# Reading a Minibinder Interface on a Cupin 2 Conserved Barrel Protein, One Substitution at a Time

The target is a Cupin 2 conserved barrel protein from Burkholderiaceae, and the binder is a minibinder of 71 residues.

Target sequence: MSTRNILVLAAAFVFGASHALAHDTAGAEEIVTPVMKQAIPEAAGKNVLMATVFYKPGQASEAHTHPGSIFAYVLEGRVTSQLEGSPAKTYGPGESWYEPPGAHHVVSKNASATKPAKLLVFAIAGDGEPIKQPLPH

Starting binder, the first template: SLAKDILAFFDSAAEGGNINSLEFRVQFMRLAVKFMKYMIKNTTDPKKKKEYKQLLRAFQKRLKKLEAQLQ

Here is the predicted structure of the unmutated complex.
């Protein structure tokens, strides 16, 4: 590392602090707010969950899967969603998509760099099942 | 029952119809309203109850608009 590279590291430290602030605001994961989790008496061992999902501008979920079915409804903004094996589509307010059990949700992101987005999500999950899992190897 | 309505809705969505049709949007919003009424009835936290009531009113307005289009 030459003297020039040391100066670049010092400048990167200053920009790194600014980059870290931007990373904290832009790189934070989406906010999932549980509204409800309730047993379904007529379907033993199953629960219904309802949650809202909030995306800051430009924010994306990590790729994931759900053991149970998911129905997602756009409350505000625009969300780009893609299940593996299907084309990506961008959904606006009042539009929905369905995720079958075990589907790989490879893209889920706010399509706007300037406006927030919000989903209402219904999910079915068995007792002790996680709602969301990393994609399998 | 609410459980029956949930299971029927997910069965319909799984069958691959047009889930963005007016009928499916009405079905979903009816279900969301039912859940919010259930949560309001079963919540003792006054701050959460107030938030749920506000959300319920928003869903009811959306549902009324959607149902008017159905006629």
């Amino acid at each position: 590392m030459s003297t020039r590279n040391i100066l670049v590291l010092a400048a990167a430290f200053v920009f790194g602090a600014s980059h870290a602030l931007a990373h904290d605001t832009a790189g934070a994961e989406e906010i999932v707010t549980p509204v409800m989790k309730q047993a379904i008496p007529e379907a033993a061992g199953k629960n219904v969950l309802m949650a809202t999902v909030f995306y800051k501008p430009g924010q994306a979920s990590e790729a994931h899967t759900h053991p149970g079915s998911i129905f997602a409804y756009v409350l505000e903004g625009r969300v780009t969603s893609q299940l593996e094996g299907s084309p990506a589509k961008t959904y606006g307010p009042g539009e929905s998509w369905y995720e079958p059990p075990g589907a790989h949700h490879v893209v889920s992101k706010n399509a706007s760099a300037t406006k927030p987005a919000k989903l209402l999500v219904f999910a079915i999950a068995g007792d002790g099942e996680p709602i969301k899992q990393p994609l399998p190897h | 029952s609410l459980a029956k309505d949930i299971l029927a809705f997910f069965d319909s969505a799984a069958e691959g119809g047009n889930i963005n049709s007016l009928e499916f949007r009405v079905q979903f919003m009816r279900l969301a309203v039912k859940f919010m009424k259930y949560m309001i009835k079963n919540t003792t936290d006054p701050k959460k109850k107030k938030e749920y009531k506000q959300l319920l009113r928003a869903f009811q307005k959306r549902l009324k608009k959607l149902e008017a289009q159905l006629q």

Every structure and every binding effect described here was computed from models, not measured at the bench, so each outcome is a prediction.

## A14G with F28W

The first mutant carried two substitutions. A14, on the binder's helix 1, touched Y98 of the target. F28, on helix 2, sat among the target's F71, Y73, L120 and F122. The changes removed a methyl group at position 14 and put a larger aromatic ring at position 28.

The double mutant scored below the template in silico, so the template was kept. G14 made no lasting contact with the target, and W28 kept F71, Y73 and F122 but not L120. The binder also settled in a somewhat different pose, in which A3 lost I40, F10 lost I70 and the binder's M36 lost the target's M50. The lost contacts fit the lower score, but the pair cannot be separated.

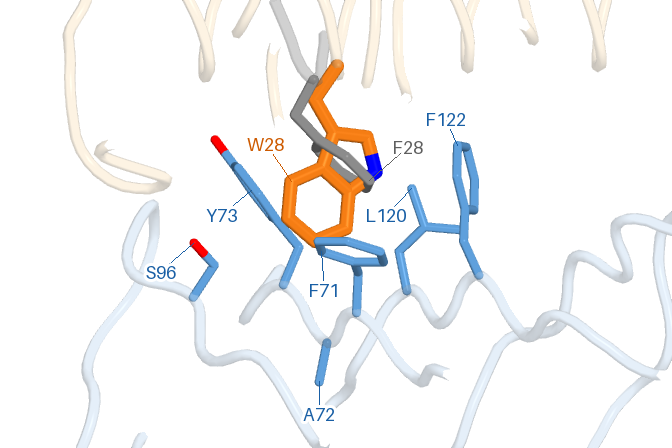
Close-up of F28W on the binder, old side chain gray and new one orange, with target residues F71, A72, Y73, S96, L120 and F122 in blue. Throughout, dashed lines are the polar contacts of just the one model drawn; only those that persist from model to model count as bonds in the text.

## F28L

Here F28 was changed alone, to leucine. The template's phenylalanine touched F71, Y73, L120 and F122 of the target, three of them aromatic. Leucine is also hydrophobic, but it is smaller and has no ring.

This mutant was predicted to impair binding severely, and the template stayed as it was. The model could not place the binder with confidence, so no new contacts can be read for L28. A likely reason is that leucine cannot replace the aromatic surface that phenylalanine offered this cluster.

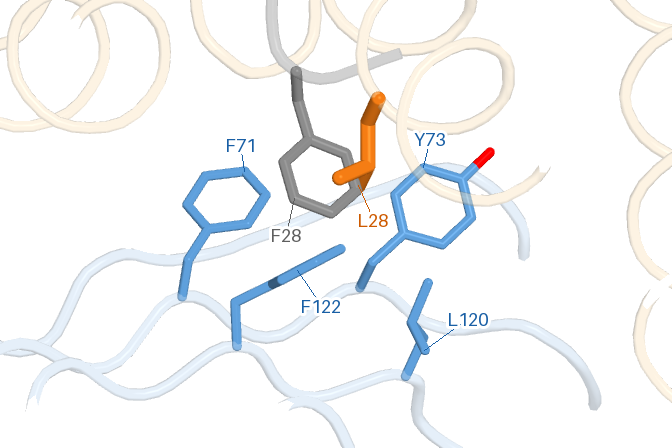
Close-up of F28L on the binder, with target residues F71, Y73, L120 and F122.

## R62I

R62, on the binder's helix 3, lay against L75 of the target, and its side chain hydrogen-bonded to that residue's backbone. Isoleucine is hydrophobic and uncharged, and its side chain cannot form such a bond.

The mutant scored about level with the template, which was not replaced. I62 made only marginal contact with the target's Y73 and L75, and N20 in the binder's loop lost its contact with E95. The arginine's hydrogen bond therefore appears to contribute little to the predicted binding.

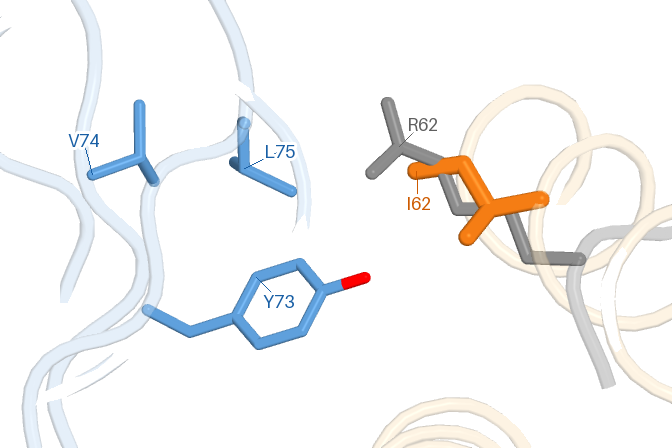
Close-up of R62I on the binder, with target residues Y73, V74 and L75.

## Y38K

Y38, on helix 2 of the binder, both hydrogen-bonded to the target's Q38 and lay against it. Lysine can also hydrogen-bond, but it swaps an aromatic ring for a flexible, charged chain.

In silico the lysine mutant underperformed the template, which was retained. K38 still hydrogen-bonded to the target's Q38 but no longer lay against it. Elsewhere the binder's M39 gained V35, while I19 lost S96, N20 lost E95, and Y52 lost its hydrogen bond to the backbone of V35. The ring's contact with Q38 was probably worth something beyond the hydrogen bond.

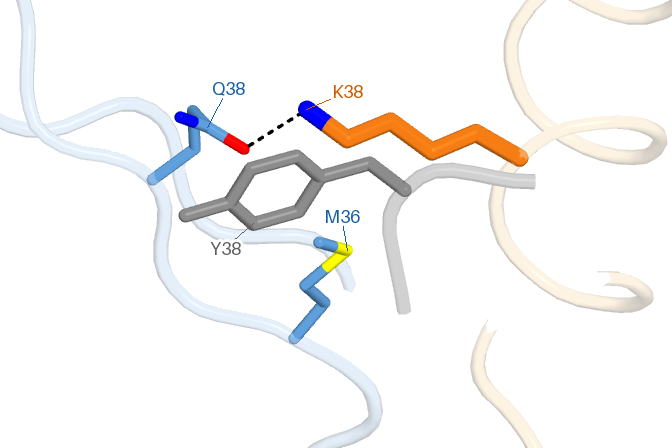
Close-up of Y38K on the binder, with target residues M36 and Q38.

## F10T

F10, on helix 1 of the binder, had the broadest set of contacts in the template: S69, I70, F71, F122, A123 and I124 of the target. Threonine is much smaller and carries a polar hydroxyl.

Binding was predicted to be impaired by a large margin, and the template was unchanged. The binder could not be positioned reliably, so T10 has no contacts to interpret. The probable cause is the loss of a large hydrophobic side chain from a mostly hydrophobic patch.

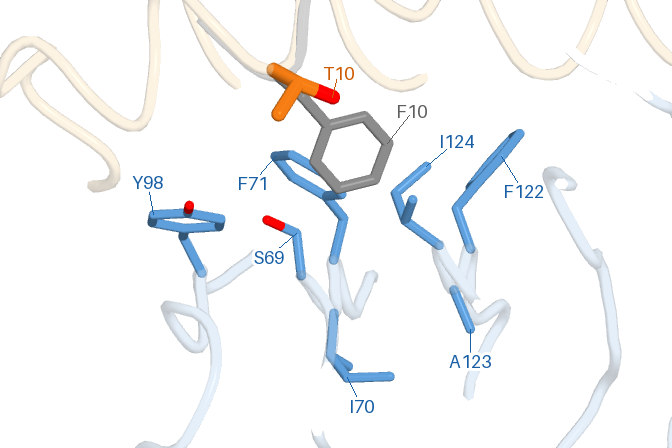
Close-up of F10T on the binder, with target residues S69, I70, F71, Y98, F122, A123 and I124.

## F35L

F35, on the binder's helix 2, touched M36, V48, M50 and F122 of the target. Leucine keeps the position hydrophobic but is smaller and not aromatic.

The mutant was predicted to improve binding and became the new template. L35 kept the target's M36 and F122 but gave up V48 and M50. The binder's F9 gained F122, while F10 lost I70, the binder's M36 lost the target's M50, and Y38 lost its hydrogen bond to Q38. With more contacts lost than gained, the contacts do not explain the better score.

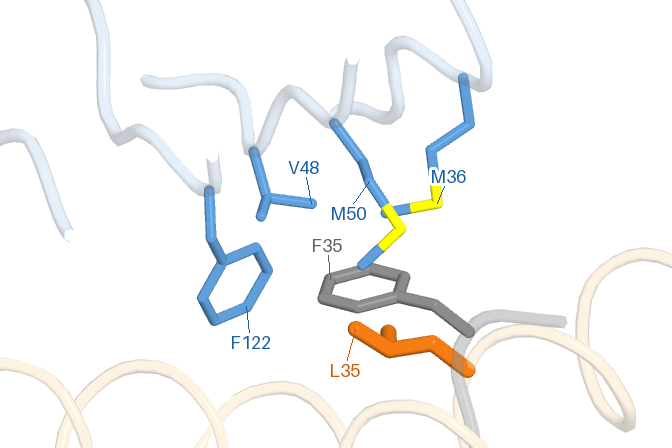
Close-up of F35L on the binder, with target residues M36, V48, M50 and F122.

## L55Y

L55, on helix 3 of the binder, touched V35 of the target. Tyrosine brings a larger, aromatic side chain with a hydroxyl group.

This substitution outperformed the template in silico and was carried forward. Y55 still lay against V35, and nearby Y52 lost its hydrogen bond to that residue's backbone. The larger side chain may cover V35 better, though the contacts alone do not show it.

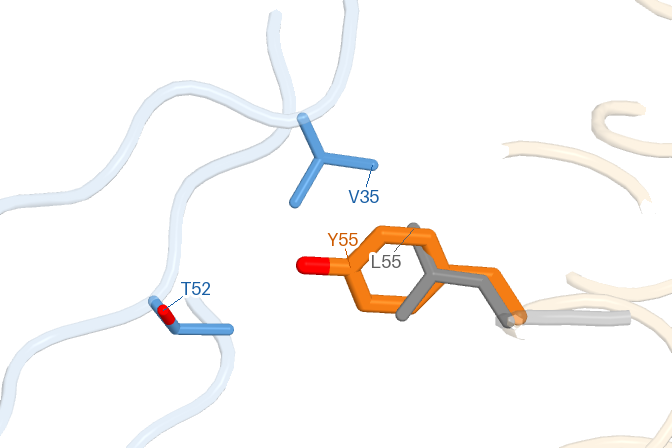
Close-up of L55Y on the binder, with target residues V35 and T52.

## F10Y

In the current template, F10 touched S69, F122, A123 and I124 of the target. Tyrosine keeps the aromatic ring and adds only a hydroxyl.

The mutant scored far below the template, which was kept. Y10 touched S69, F71 and I124 but lost F122 and A123. Around it, I6 gained I40, A13 gained F71, and the backbone of I19 hydrogen-bonded to S96, while A14 lost Y98 and N20 lost E95. The added polar group seems poorly suited to these largely hydrophobic surroundings.

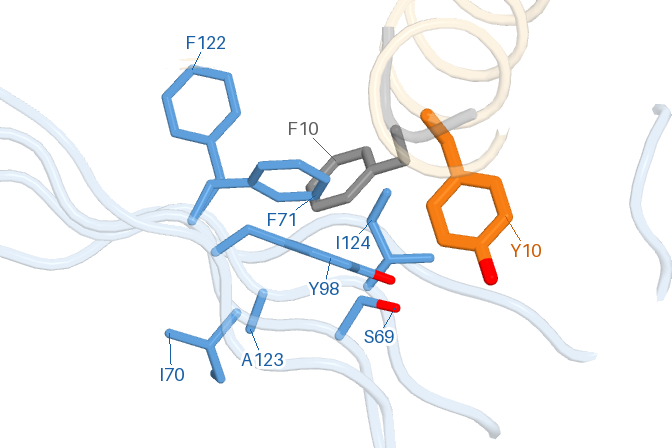
Close-up of F10Y on the binder, with target residues S69, I70, F71, Y98, F122, A123 and I124.

## A3K with Y55M

This mutant changed both ends of the interface. A3, on helix 1 of the binder, made only slight contact with I40 and E42 of the target, and Y55, on helix 3, lay against V35. Lysine added length and positive charge near the acidic E42, and methionine replaced a ring with a flexible chain.

Together the changes were predicted to impair binding greatly, and the template stood. No reliable placement of the binder emerged, so neither new residue has contacts to report. The contacts cannot say which substitution did the damage.

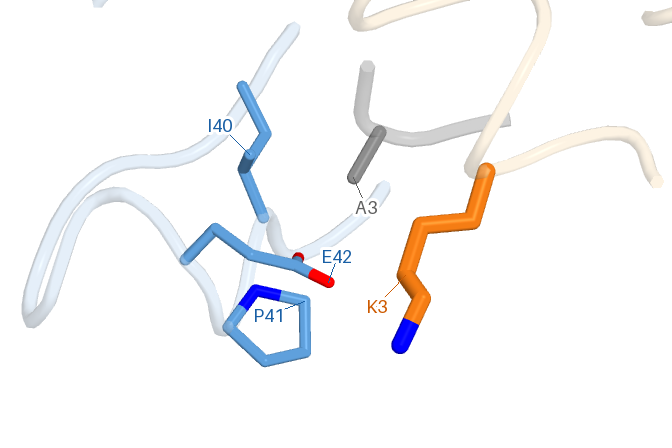
Close-up of A3K on the binder, with target residues I40, P41 and E42.

## F10T with F28Q

Two aromatic residues were replaced by polar ones. F10 touched S69, F122, A123 and I124 of the target, and F28 touched F71, Y73, L120 and F122.

The double mutant fell far short of the template in silico, and the template was retained. The binder moved to a different pose. T10 now touched P101, while Q28 lay against W97 and hydrogen-bonded to S96 and to the backbone of W97. M39 gained M50 and Y55 gained L75, but I6 and F9 lost F122, and A14 lost Y98. The new hydrogen bonds apparently did not make up for two lost hydrophobic rings, whose separate shares are not resolved here.

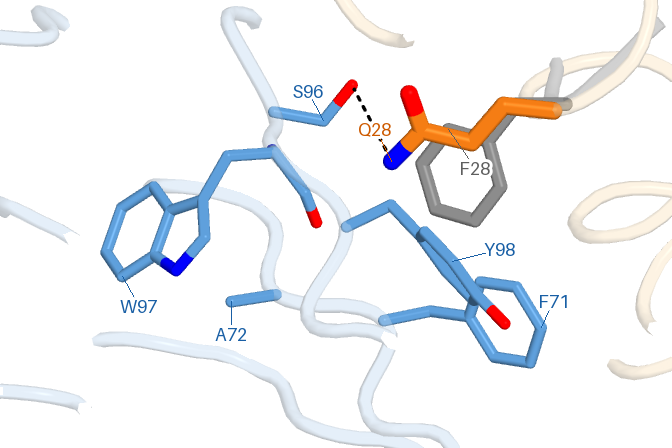
Close-up of F28Q, with the old binder laid onto the new pose and target residues F71, A72, S96, W97 and Y98.

## I19P

I19 sits in the loop between the binder's first two helices, where it touched F71, S96 and W97 of the target. Proline is also nonpolar, but it is more rigid.

The mutant was predicted to impair binding, and the template was not changed. P19 touched F71, W97 and Y98, and its backbone hydrogen-bonded to S96. M39 lost its contact with the target's Q38. Position 19 remained well engaged, so the contacts do not account for the lower score.

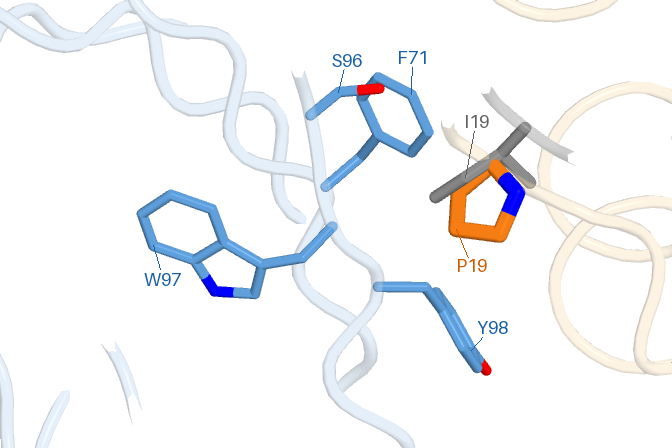
Close-up of I19P on the binder, with target residues F71, S96, W97 and Y98.

## R25F

R25, on the binder's helix 2, used its side chain to hydrogen-bond to the backbone of G94 in the target. Phenylalanine replaces that charged, polar side chain with a hydrophobic ring.

R25F scored below the template, which remained in place. F25 touched Y73, G94 and E95. The backbone of I19 gained a hydrogen bond to S96 and R62 gained Y73, while I19 no longer lay against S96, I6 lost F122, and M29 lost Y73. The extra contact at position 25 probably did not repay the lost hydrogen bond, as part of it was a hydrophobic ring beside the charged E95.

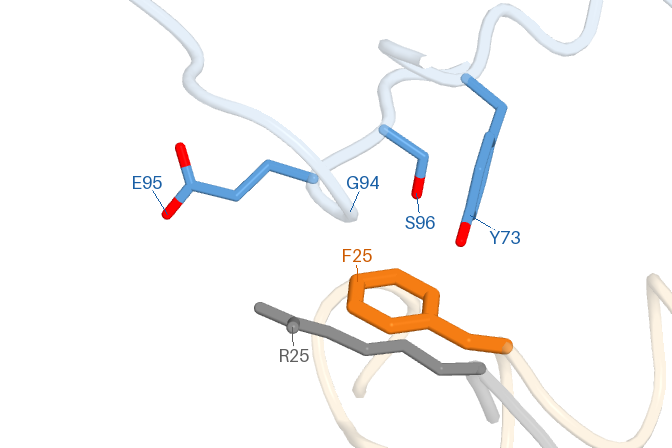
Close-up of R25F on the binder, with target residues Y73, G94, E95 and S96.

## I19T with M29F

I19, in the binder's loop, touched F71, S96 and W97 of the target, and M29, on helix 2, touched Y73. The first substitution brought in a smaller, more polar side chain, the second an aromatic one.

The double mutant was predicted to bind about as well as the template, which stayed. T19 kept only a backbone hydrogen bond to S96, while F29 still lay against Y73. F28 lost Y73, and R62 lost its hydrogen bond to the backbone of L75. A loss at one position may have offset a gain at the other, but this mutant cannot show it.

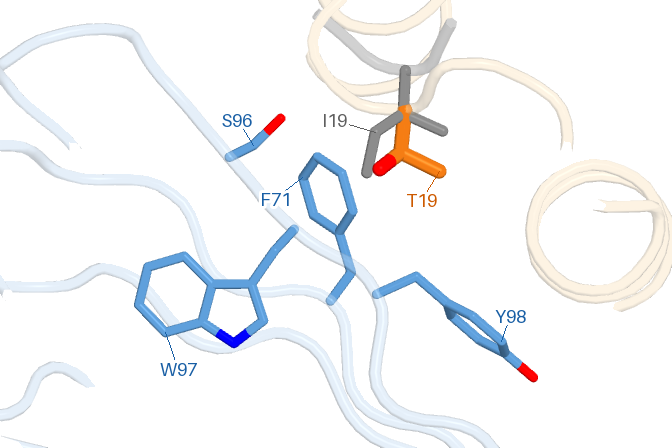
Close-up of I19T on the binder, with target residues F71, S96, W97 and Y98.

## A3S with M29F

A3, on helix 1 of the binder, had slight contact with I40 and E42 of the target, and M29 touched Y73. Serine adds a small hydroxyl, and phenylalanine again supplies a ring.

The pair was predicted to improve binding and became the template. S3 hydrogen-bonded to E42, and F29 kept Y73. A small polar group suits the acidic E42, and an aromatic ring suits Y73, but the improvement belongs to the pair, since neither change was tested alone.

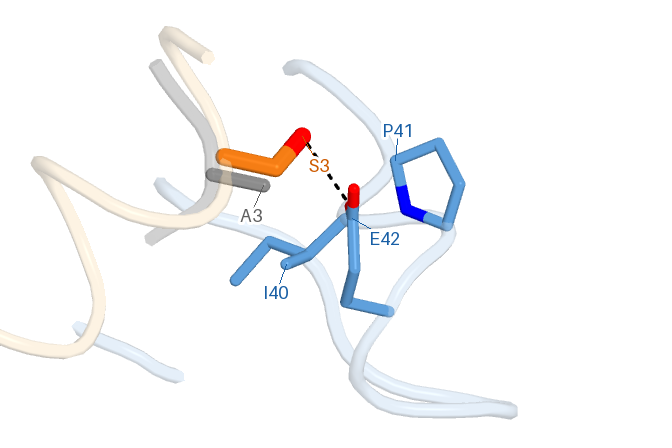
Close-up of A3S on the binder, with target residues I40, P41 and E42.

## I6M with F10T

Both substitutions fell on helix 1 of the binder. I6 touched V48 and F122 of the target, and F10 touched S69, F122, A123 and I124.

This mutant scored far below the template, which was kept. M6 held V48 but lost F122, and T10 touched only F71. A13 gained F71, and both L35 and the binder's M36 gained the target's M50, while A14 lost Y98. The loss of the ring at position 10 is a likely contributor, since F10T alone was also strongly unfavorable; the share of I6M is unknown.

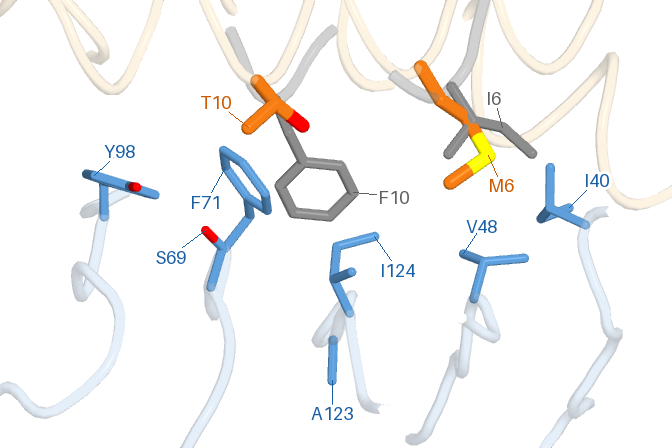
Close-up of I6M and F10T on the binder, with target residues I40, V48, S69, F71, Y98, A123 and I124.

## A58L

A58, on helix 3 of the binder, had no lasting contact with the target. Leucine is larger and more hydrophobic.

The mutant scored about the same as the template, which was left unchanged. L58 made no lasting contact either, which fits the lack of a predicted effect.

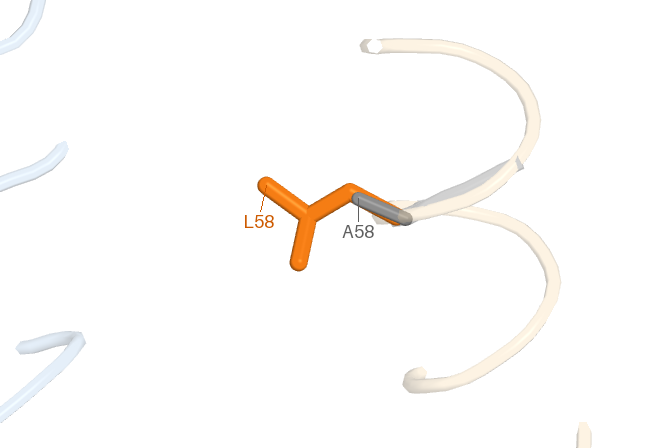
Close-up of A58L on the binder, where no target residue is close enough to be drawn.

## The Final Design

The best design is the last template, which carries F35L, L55Y, A3S and M29F. It is predicted to bind far better than the starting design, and its interface is modelled with confidence.

Final binder: SLSKDILAFFDSAAEGGNINSLEFRVQFFRLAVKLMKYMIKNTTDPKKKKEYKQYLRAFQKRLKKLEAQLQ

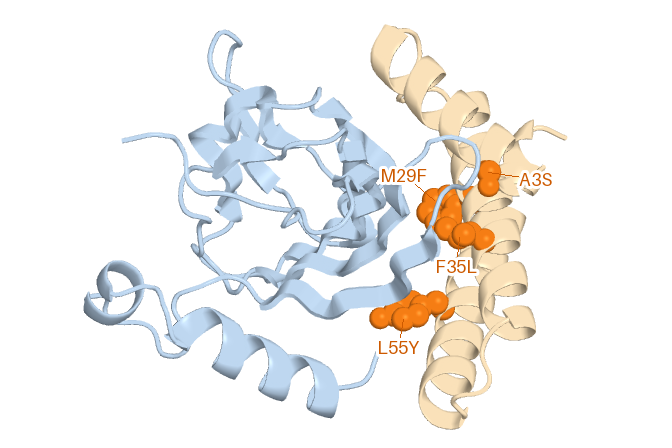
The whole final complex, with the target pale blue, the binder pale orange, and the side chains that differ from the start shown as orange spheres.

## What This Target Wants from a Binder

The predictions favor a hydrophobic, aromatic core. Position 10 wants phenylalanine against S69, F122, A123 and I124: threonine and tyrosine each scored far lower on their own, so both a small polar side chain and an added hydroxyl are best avoided. Position 28 also favors phenylalanine, facing F71, Y73, L120 and F122. Leucine alone was strongly unfavorable; tryptophan and glutamine also appeared in weaker mutants, but only alongside other changes.

Around that core, the predictions favor arginine at position 25, hydrogen-bonding to the backbone of G94, and tyrosine at position 38, lying against the target's Q38. At position 19, isoleucine is preferred to proline, while threonine was tested only with M29F, with no net change. Leucine is favored over phenylalanine at position 35, near M36 and F122, and tyrosine over leucine at position 55, beside V35, though the contacts explain neither preference well.

Serine at position 3, near E42, and phenylalanine at position 29, against Y73, are supported as a pair. Position 62 tolerated the loss of its arginine, and position 58, which does not reach the target, tolerated a larger side chain. Changes there are predicted to matter less than keeping the aromatic core intact.